# Mutating a minibinder against a LysR family substrate-binding protein

A phenylalanine on a helix near the target's C-terminus is the landmark of this site, surrounded by side chains from the binder's first helix and first strand. The target is a LysR family transcriptional regulator substrate-binding protein from Bacillus haynesii, and the binder has 88 residues.

Target sequence: MENDRLAIRPILTEPLFLAIPNERENWMTGQLRKLMDSVRPNAEKIPLALKTAEDVPFILLKEGYSFRRIVLDLCAEEGFQPKVTFKTSSIETAQSLVEHGMGVTVVPRMVMRQGSDKIVYVPLQSDPSRTLVFAYPETCYLSRAARAFMETAKKNQTSMYEEV

Starting binder: SLFSLLIRTLRELRPELRREGVSDAQIDAQIDRLRRARAAARSERATPATSEADLAVPFSLPDPDGNESSVVVYPKDSDGAAEAFRRH

The two are predicted to dock like this:
């Protein structure tokens, strides 16, 4: 049976960030406390080891989400399991919990809240990323319109950070 | 968001899509579908198939030969695309 195979075309690869409350919280210890005491909230400044968050409240998506597995795998690669205090069904809810000081979470760049002064997005030293792709049945012959759309979408990657 | 990218891309390509036989009504319907998917992805009703973190978005454009090219946008290494196609 050959009809189960998918053709894959990458759209973009984007980095993952640690989302942290923009106010000092009692559970912020060690390097995380030093970050909040000394560094501007800025995605380009100082990458943090994810292990720094091993003992802090962690917000994850519920079981069944592939992004939950991605985050757990990142933690395992750094030799720890996160202290999961909240499980959510959406990244928007997870970010709202971060905004209210309930813990930290990992988010892809695409869903970062623009203009927020309540969340700090910190790059990670391992430079983790995820790739979004177009997928279609391998036996499907794509129209010129579909191919043009895929090529144009790749060129317009920066538009994903603008609301339309 | 990914929805913003897809919607903007459809708007940019509208003249070319018309030349390929895609009607304005078809383009607008796809934009409306993307807007509804965006609202569902941001709600408390989100599921793995509709969450922006795990999103698998079926996307279809007809072609001049009467066939419809269907694609799914999803994170690489997730099971979302295979699941989306199996629903049909």
């Amino acid at each position: 049976m050959e009809n189960d195979r998918l053709a894959i075309r990458p759209i973009l690869t984007e980095p993952l960030f640690l989302a942290i409350p923009n106010e000092r919280e009692n559970w912020m210890t060690g390097q995380l406390r030093k970050l909040m005491d000394s560094v501007r909230p800025n995605a380009e400044k100082i990458p943090l080891a994810l292990k720094t968050a091993e003992d802090v409240p962690f917000i994850l998506l519920k079981e069944g989400y592939s992004f939950r597995r991605i985050v757990l795998d990142l933690c395992a690669e750094e030799g720890f399991q996160p202290k999961v205090t909240f499980k959510t069904s959406s990244i928007e809810t997870a970010q709202s919990l971060v905004e209210h000081g309930m813990g930290v979470t990992v988010v892809p760049r695409m869903v970062m809240r623009q203009g927020s002064d309540k969340i700090v997005y910190v790059p990670l030293q391992s430079d983790p990323s995820r790739t979004l792709v177009f997928a279609y049945p391998e036996t499907c012959y794509l129209s010129r319109a579909a191919r043009a759309f895929m090529e144009t979408a790749k060129k317009n990657q920066t538009s994903m950070y603008e609301e339309v | 968001s990914l929805f913003s990218l897809l919607i903007r891309t459809l708007r940019e390509l509208r003249p070319e899509l018309r030349r390929e036989g895609v009607s304005d009504a078809q383009i607008d319907a796809q934009i409306d579908r993307l807007r509804r998917a965006r609202a569902a992805a941001r709600s408390e009703r989100a599921t793995p198939a509709t969450s922006e973190a795990d999103l698998a978005v079926p996307f279809s454009l007809p072609d001049p030969d009467g066939n419809e090219s269907s694609v799914v946008v999803y994170p690489k290494d997730s099971d979302g695309a295979a699941e989306a196609f199996r629903r049909h």

All structures and binding changes here come from a computational model, and none is measured. Each step is compared with the baseline, the best design up to that point.

## Step 1: leucine 13 to serine

Leu13, in the binder's first helix, rests against the target's Phe149 and Thr152. Changing it to serine seems not to matter for predicted binding. Serine only grazes those residues, so the leucine's packing appears dispensable here. The starting design remains the baseline.

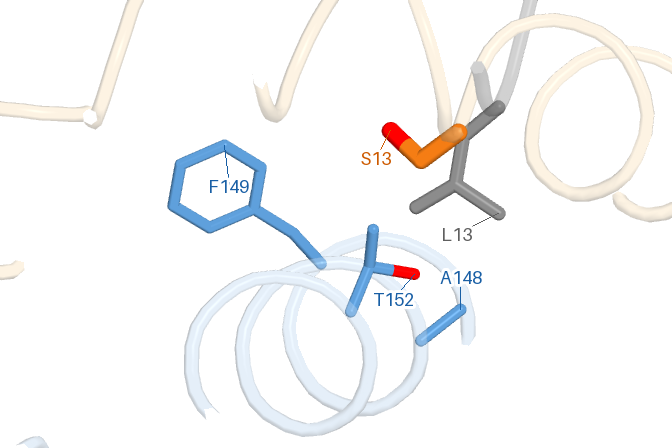
Leucine 13 to serine beside target Phe149 and Thr152, with the old side chain gray, the new one orange and target residues blue. Dashes in these pictures mark polar contacts in a single prediction; some don't hold up in repeat predictions, and the text doesn't count them.

## Step 2: alanine 53 to glutamine

The binder's loop residue Ala53 touches target Phe67 and hydrogen bonds through its backbone to target Arg130. With glutamine in place, modelled binding is about the same. Gln53 packs against target Ile91 instead and adds a hydrogen bond to Arg130, but packing lost elsewhere may offset that. Alanine stays.

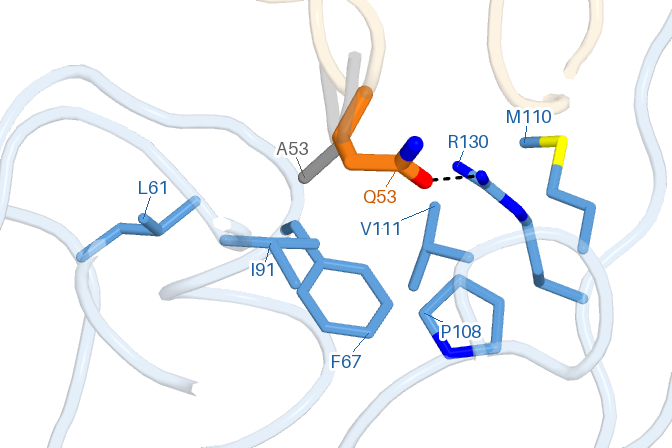
Alanine 53 to glutamine near target Phe67, Ile91 and Arg130.

## Step 3: glutamate 20 to lysine, phenylalanine 85 to leucine

Glu20, in the binder's first helix, lies against target Arg144 and Ala145, forming a salt bridge with the arginine. Phe85, in its third helix, covers target Leu6, Ala135, Tyr136 and Pro137. Predicted binding stays put. Most of the packing survives while the salt bridge and Ala135 contact go, suggesting that neither is essential. The pair is dropped.

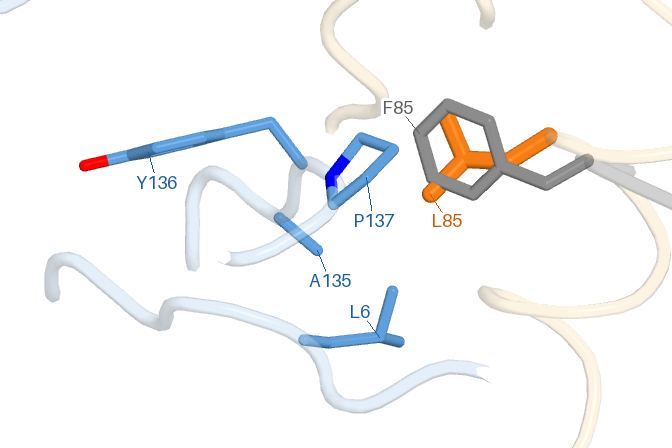
Phenylalanine 85 to leucine with target Leu6, Ala135, Tyr136 and Pro137.

## Step 4: tyrosine 74 to serine, phenylalanine 85 to leucine

Tyr74, on the binder's second strand, touches target Ile8, Val133 and Ala135 and pairs its backbone with Val133. Binder Phe85 starts with the contacts just described. These mutations leave the design a stronger predicted binder, and both enter the baseline.

Ser74 keeps only the backbone hydrogen bond, while Leu85 retains target Tyr136 and Pro137. Reduced packing does not explain a gain. Step 3 hints that the serine matters, but neither mutation is tested alone, so the credit belongs to the pair.

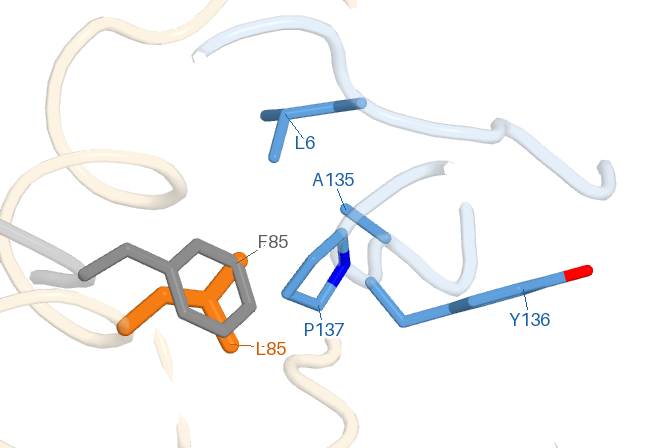
Phenylalanine 85 to leucine beside target Leu6, Tyr136 and Pro137.

## Step 5: glutamate 52 to aspartate

The binder's loop residue Glu52 leans on target Val111. For aspartate, the computed result is parity with the baseline. The shorter side chain meets target Ser90 and Ile91 and hydrogen bonds to the backbone of Ile91 and Glu92. It also sits near Glu92's negative charge, which may cancel the benefit. Glutamate stays.

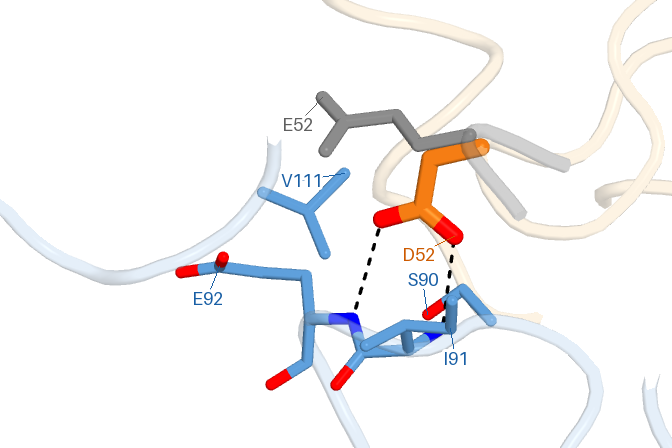
Glutamate 52 to aspartate among target Ser90, Ile91, Glu92 and Val111.

## Step 6: glutamate 12 to glutamine

Glu12, in the binder's first helix, touches target Thr152 and hydrogen bonds to target Asn156. By the model's reckoning, the glutamine variant binds as well as the baseline. The amide preserves both interactions, so the charge seems unnecessary. The mutation is not kept.

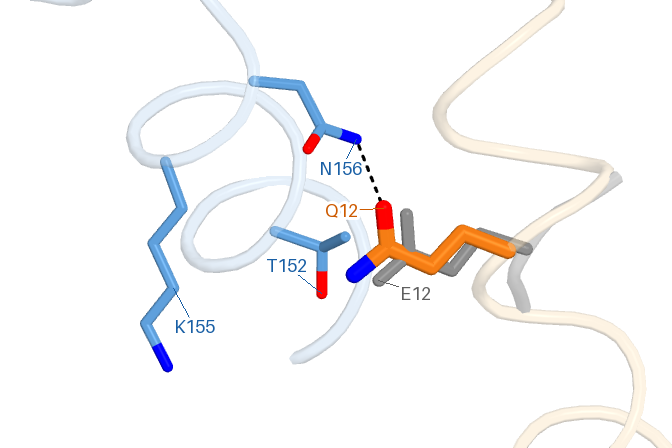
Glutamate 12 to glutamine near target Thr152, Lys155 and Asn156.

## Step 7: arginine 38 to leucine

Arg38, in the binder's second helix, only brushes target Val164 in the baseline. Leucine seems to make no difference to predicted binding. It finds no lasting contact, and there was probably little to lose at this peripheral position. Arginine stays.

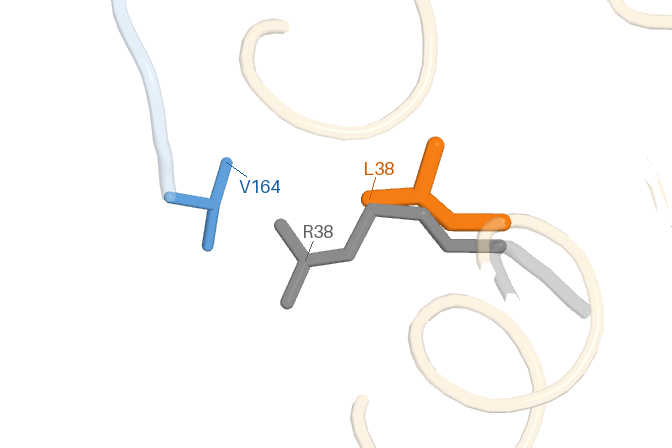
Arginine 38 to leucine with target Val164.

## Step 8: serine 1 to methionine, proline 48 to leucine

Binder Ser1 makes a backbone hydrogen bond with target Met160, and the binder's loop residue Pro48 sits against target Gly64 and Tyr65. With both mutations in place, predicted binding is far weaker, and they are discarded.

Met1 packs against target Met110, Met160 and Tyr161 but loses the backbone bond, while Leu48 keeps only Tyr65. Binder Ser4 and Leu5 also lose contacts. The start of the helix may be unsettled, or the loop may miss proline's rigidity; this step cannot separate the two.

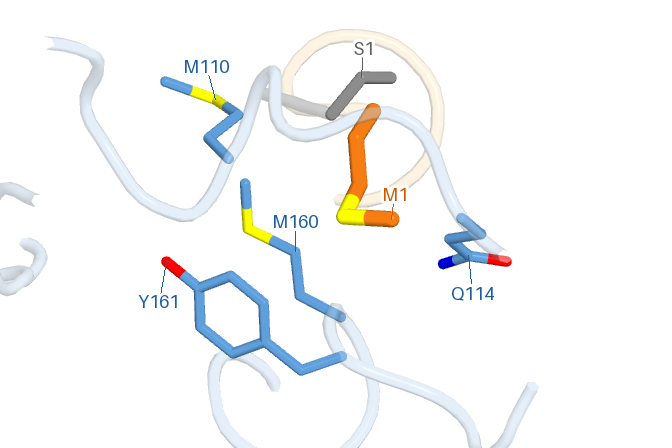
Serine 1 to methionine beside target Met110, Met160 and Tyr161.

## Step 9: arginine 8 to glycine

Arg8, in the binder's first helix, hydrogen bonds to target Ser159 and forms a salt bridge with target Glu162. Computed binding holds level with glycine. Both interactions vanish, so they probably contribute little, as is common where polar groups compete with water. The baseline is unchanged.

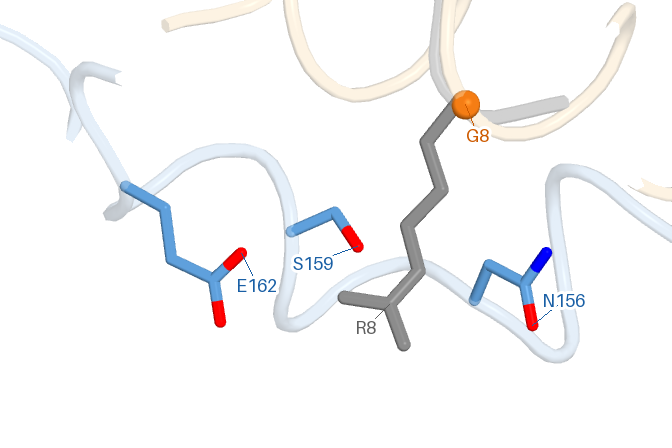
Arginine 8 to glycine near target Asn156, Ser159 and Glu162.

## Step 10: leucine 61 to phenylalanine

Leu61, on the binder's first strand, touches target Ala145 in the baseline. Phenylalanine makes the design a stronger binder in the model and is carried forward. Its ring spans target Ala145, Ala146 and Phe149. Alanines leave room on a helix surface, and the larger nonpolar side chain likely fills it better.

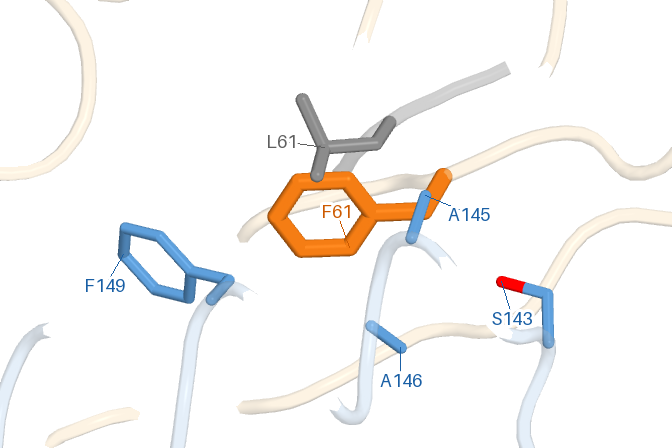
Leucine 61 to phenylalanine with target Ala145, Ala146 and Phe149.

## Step 11: serine 4 to aspartate, glutamate 44 to glycine

Ser4, in the binder's first helix, touches target Val164, while its loop residue Glu44 hydrogen bonds to target Ser89, Ser90 and Thr93. The predicted result is a tie with the baseline. Neither replacement holds a contact, so this polar network may be worth less than it looks. Neither mutation is kept.

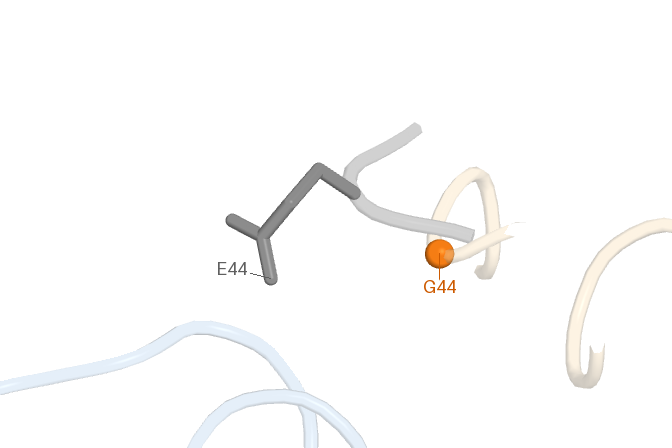
Glutamate 44 to glycine, with the old binder laid onto the new pose and no target residue close enough to draw.

## Step 12: valine 73 to glutamate

Val73, on the binder's second strand, nestles against target Ile11 and Phe134. The model rates the glutamate variant a weaker binder than the baseline. Glu73 instead meets target Leu132 and forms a salt bridge with target Arg130, the pose shifts, and the first helix loses some contacts while gaining others. The nonpolar patch probably accommodates a charge poorly. Valine stays.

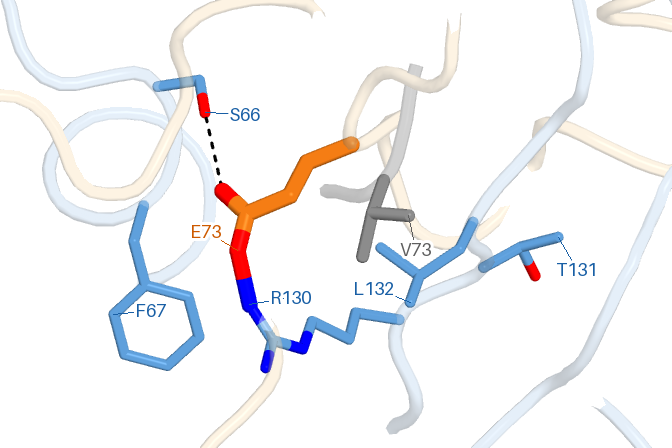
Valine 73 to glutamate near target Arg130 and Leu132, with the old binder laid onto the new pose.

## Step 13: leucine 2 to isoleucine

Leu2, at the start of the binder's first helix, touches target Leu132 in the baseline. Isoleucine seems to help predicted binding and is adopted. It reaches both Met110 and Leu132 on the target, suggesting that its branching fits better between them. Elsewhere, binder Ser43 gains a backbone hydrogen bond to target Ser90.

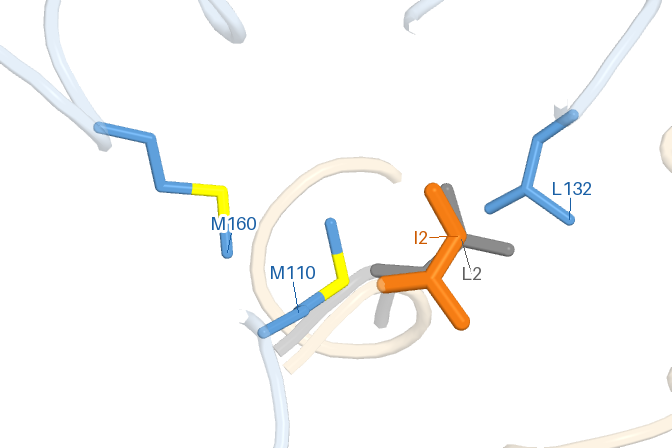
Leucine 2 to isoleucine among target Met110, Leu132 and Met160.

## Step 14: glutamate 44 to glycine

Binder Glu44 now lies against target Thr88, Ser89 and Thr93, with the same hydrogen bonds as before. With glycine in place, expected binding is about the same. Gly44 makes only glancing contact and the Ser43 bond disappears, which supports the reading that this network is optional. Glutamate stays.

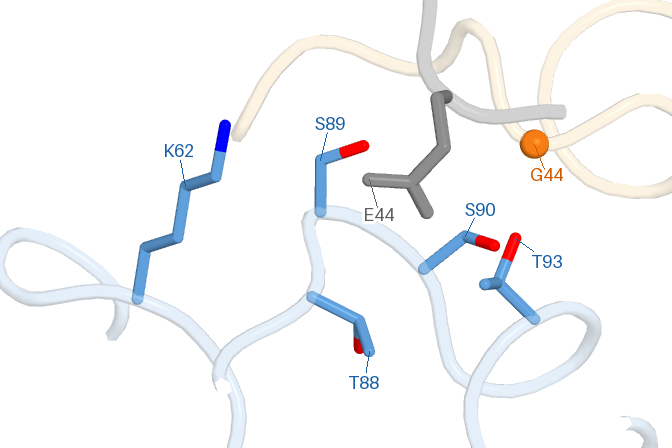
Glutamate 44 to glycine near target Thr88, Ser89, Ser90 and Thr93.

## Step 15: leucine 13 to phenylalanine

Binder Leu13 now fits against target Ala148, Phe149 and Thr152. With phenylalanine, predicted binding drops sharply, so leucine stays. The ring loses Thr152, and binder Leu17 comes away from target Ala145. Since serine is tolerated here on an earlier baseline, crowding is a likelier cause than the lost Thr152 contact.

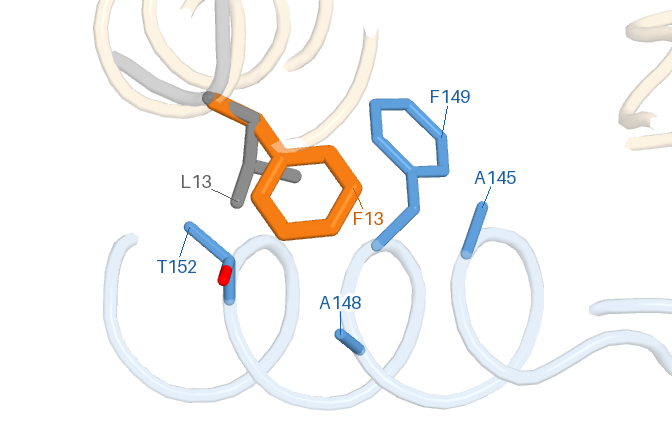
Leucine 13 to phenylalanine beside target Ala145, Ala148, Phe149 and Thr152.

## Step 16: leucine 5 to aspartate, valine 22 to tryptophan

Leu5, in the binder's first helix, lies against target Asn156, Gln157 and Met160, while its loop residue Val22 skims target Ala145. The pair leaves the design a far weaker predicted binder and is discarded. Asp5 loses Met160, and Trp22 makes no stable contact. Placing a charge where leucine packed is a plausible cause, but the tryptophan could also contribute.

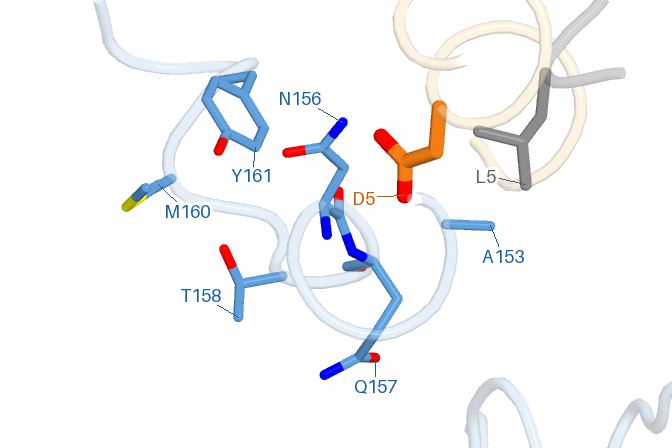
Leucine 5 to aspartate near target Asn156, Gln157 and Met160.

## The resulting design

The best design combines leucine 2 to isoleucine, leucine 61 to phenylalanine, tyrosine 74 to serine and phenylalanine 85 to leucine. Its predicted binding is far better than the start's, and its interface is modelled with confidence.

Final binder: SIFSLLIRTLRELRPELRREGVSDAQIDAQIDRLRRARAAARSERATPATSEADLAVPFSFPDPDGNESSVVVSPKDSDGAAEALRRH

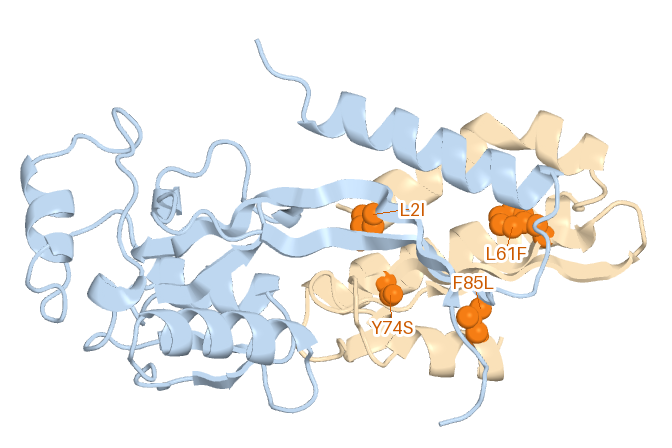
The whole final complex, with the target pale blue, the binder pale orange and side chains that differ from the start as orange spheres.

## What this target wants from a binder

The predictions favor well-fitted nonpolar packing around target Phe149, supplied by binder Leu6, Thr9, Leu10, Leu13, Phe59, Phe61 and Val71. They prefer phenylalanine to leucine at binder position 61, and isoleucine to leucine at position 2, against target Met110 and Leu132.

The binder's second strand and the adjoining Lys76 pair by backbone with target Thr131, Val133 and Ala135. Here the predictions favor a nonpolar valine at binder position 73, and a small serine at 74 together with leucine at 85. The polar side chains at binder positions 8, 12, 20, 38, 44 and 52 tolerate the replacements tried.

The changes to avoid are an aromatic ring at binder position 13 and a negative charge at 73, even one that gains a salt bridge. The predictions also strongly disfavor Met1 with Leu48, and Asp5 with Trp22, though only as pairs.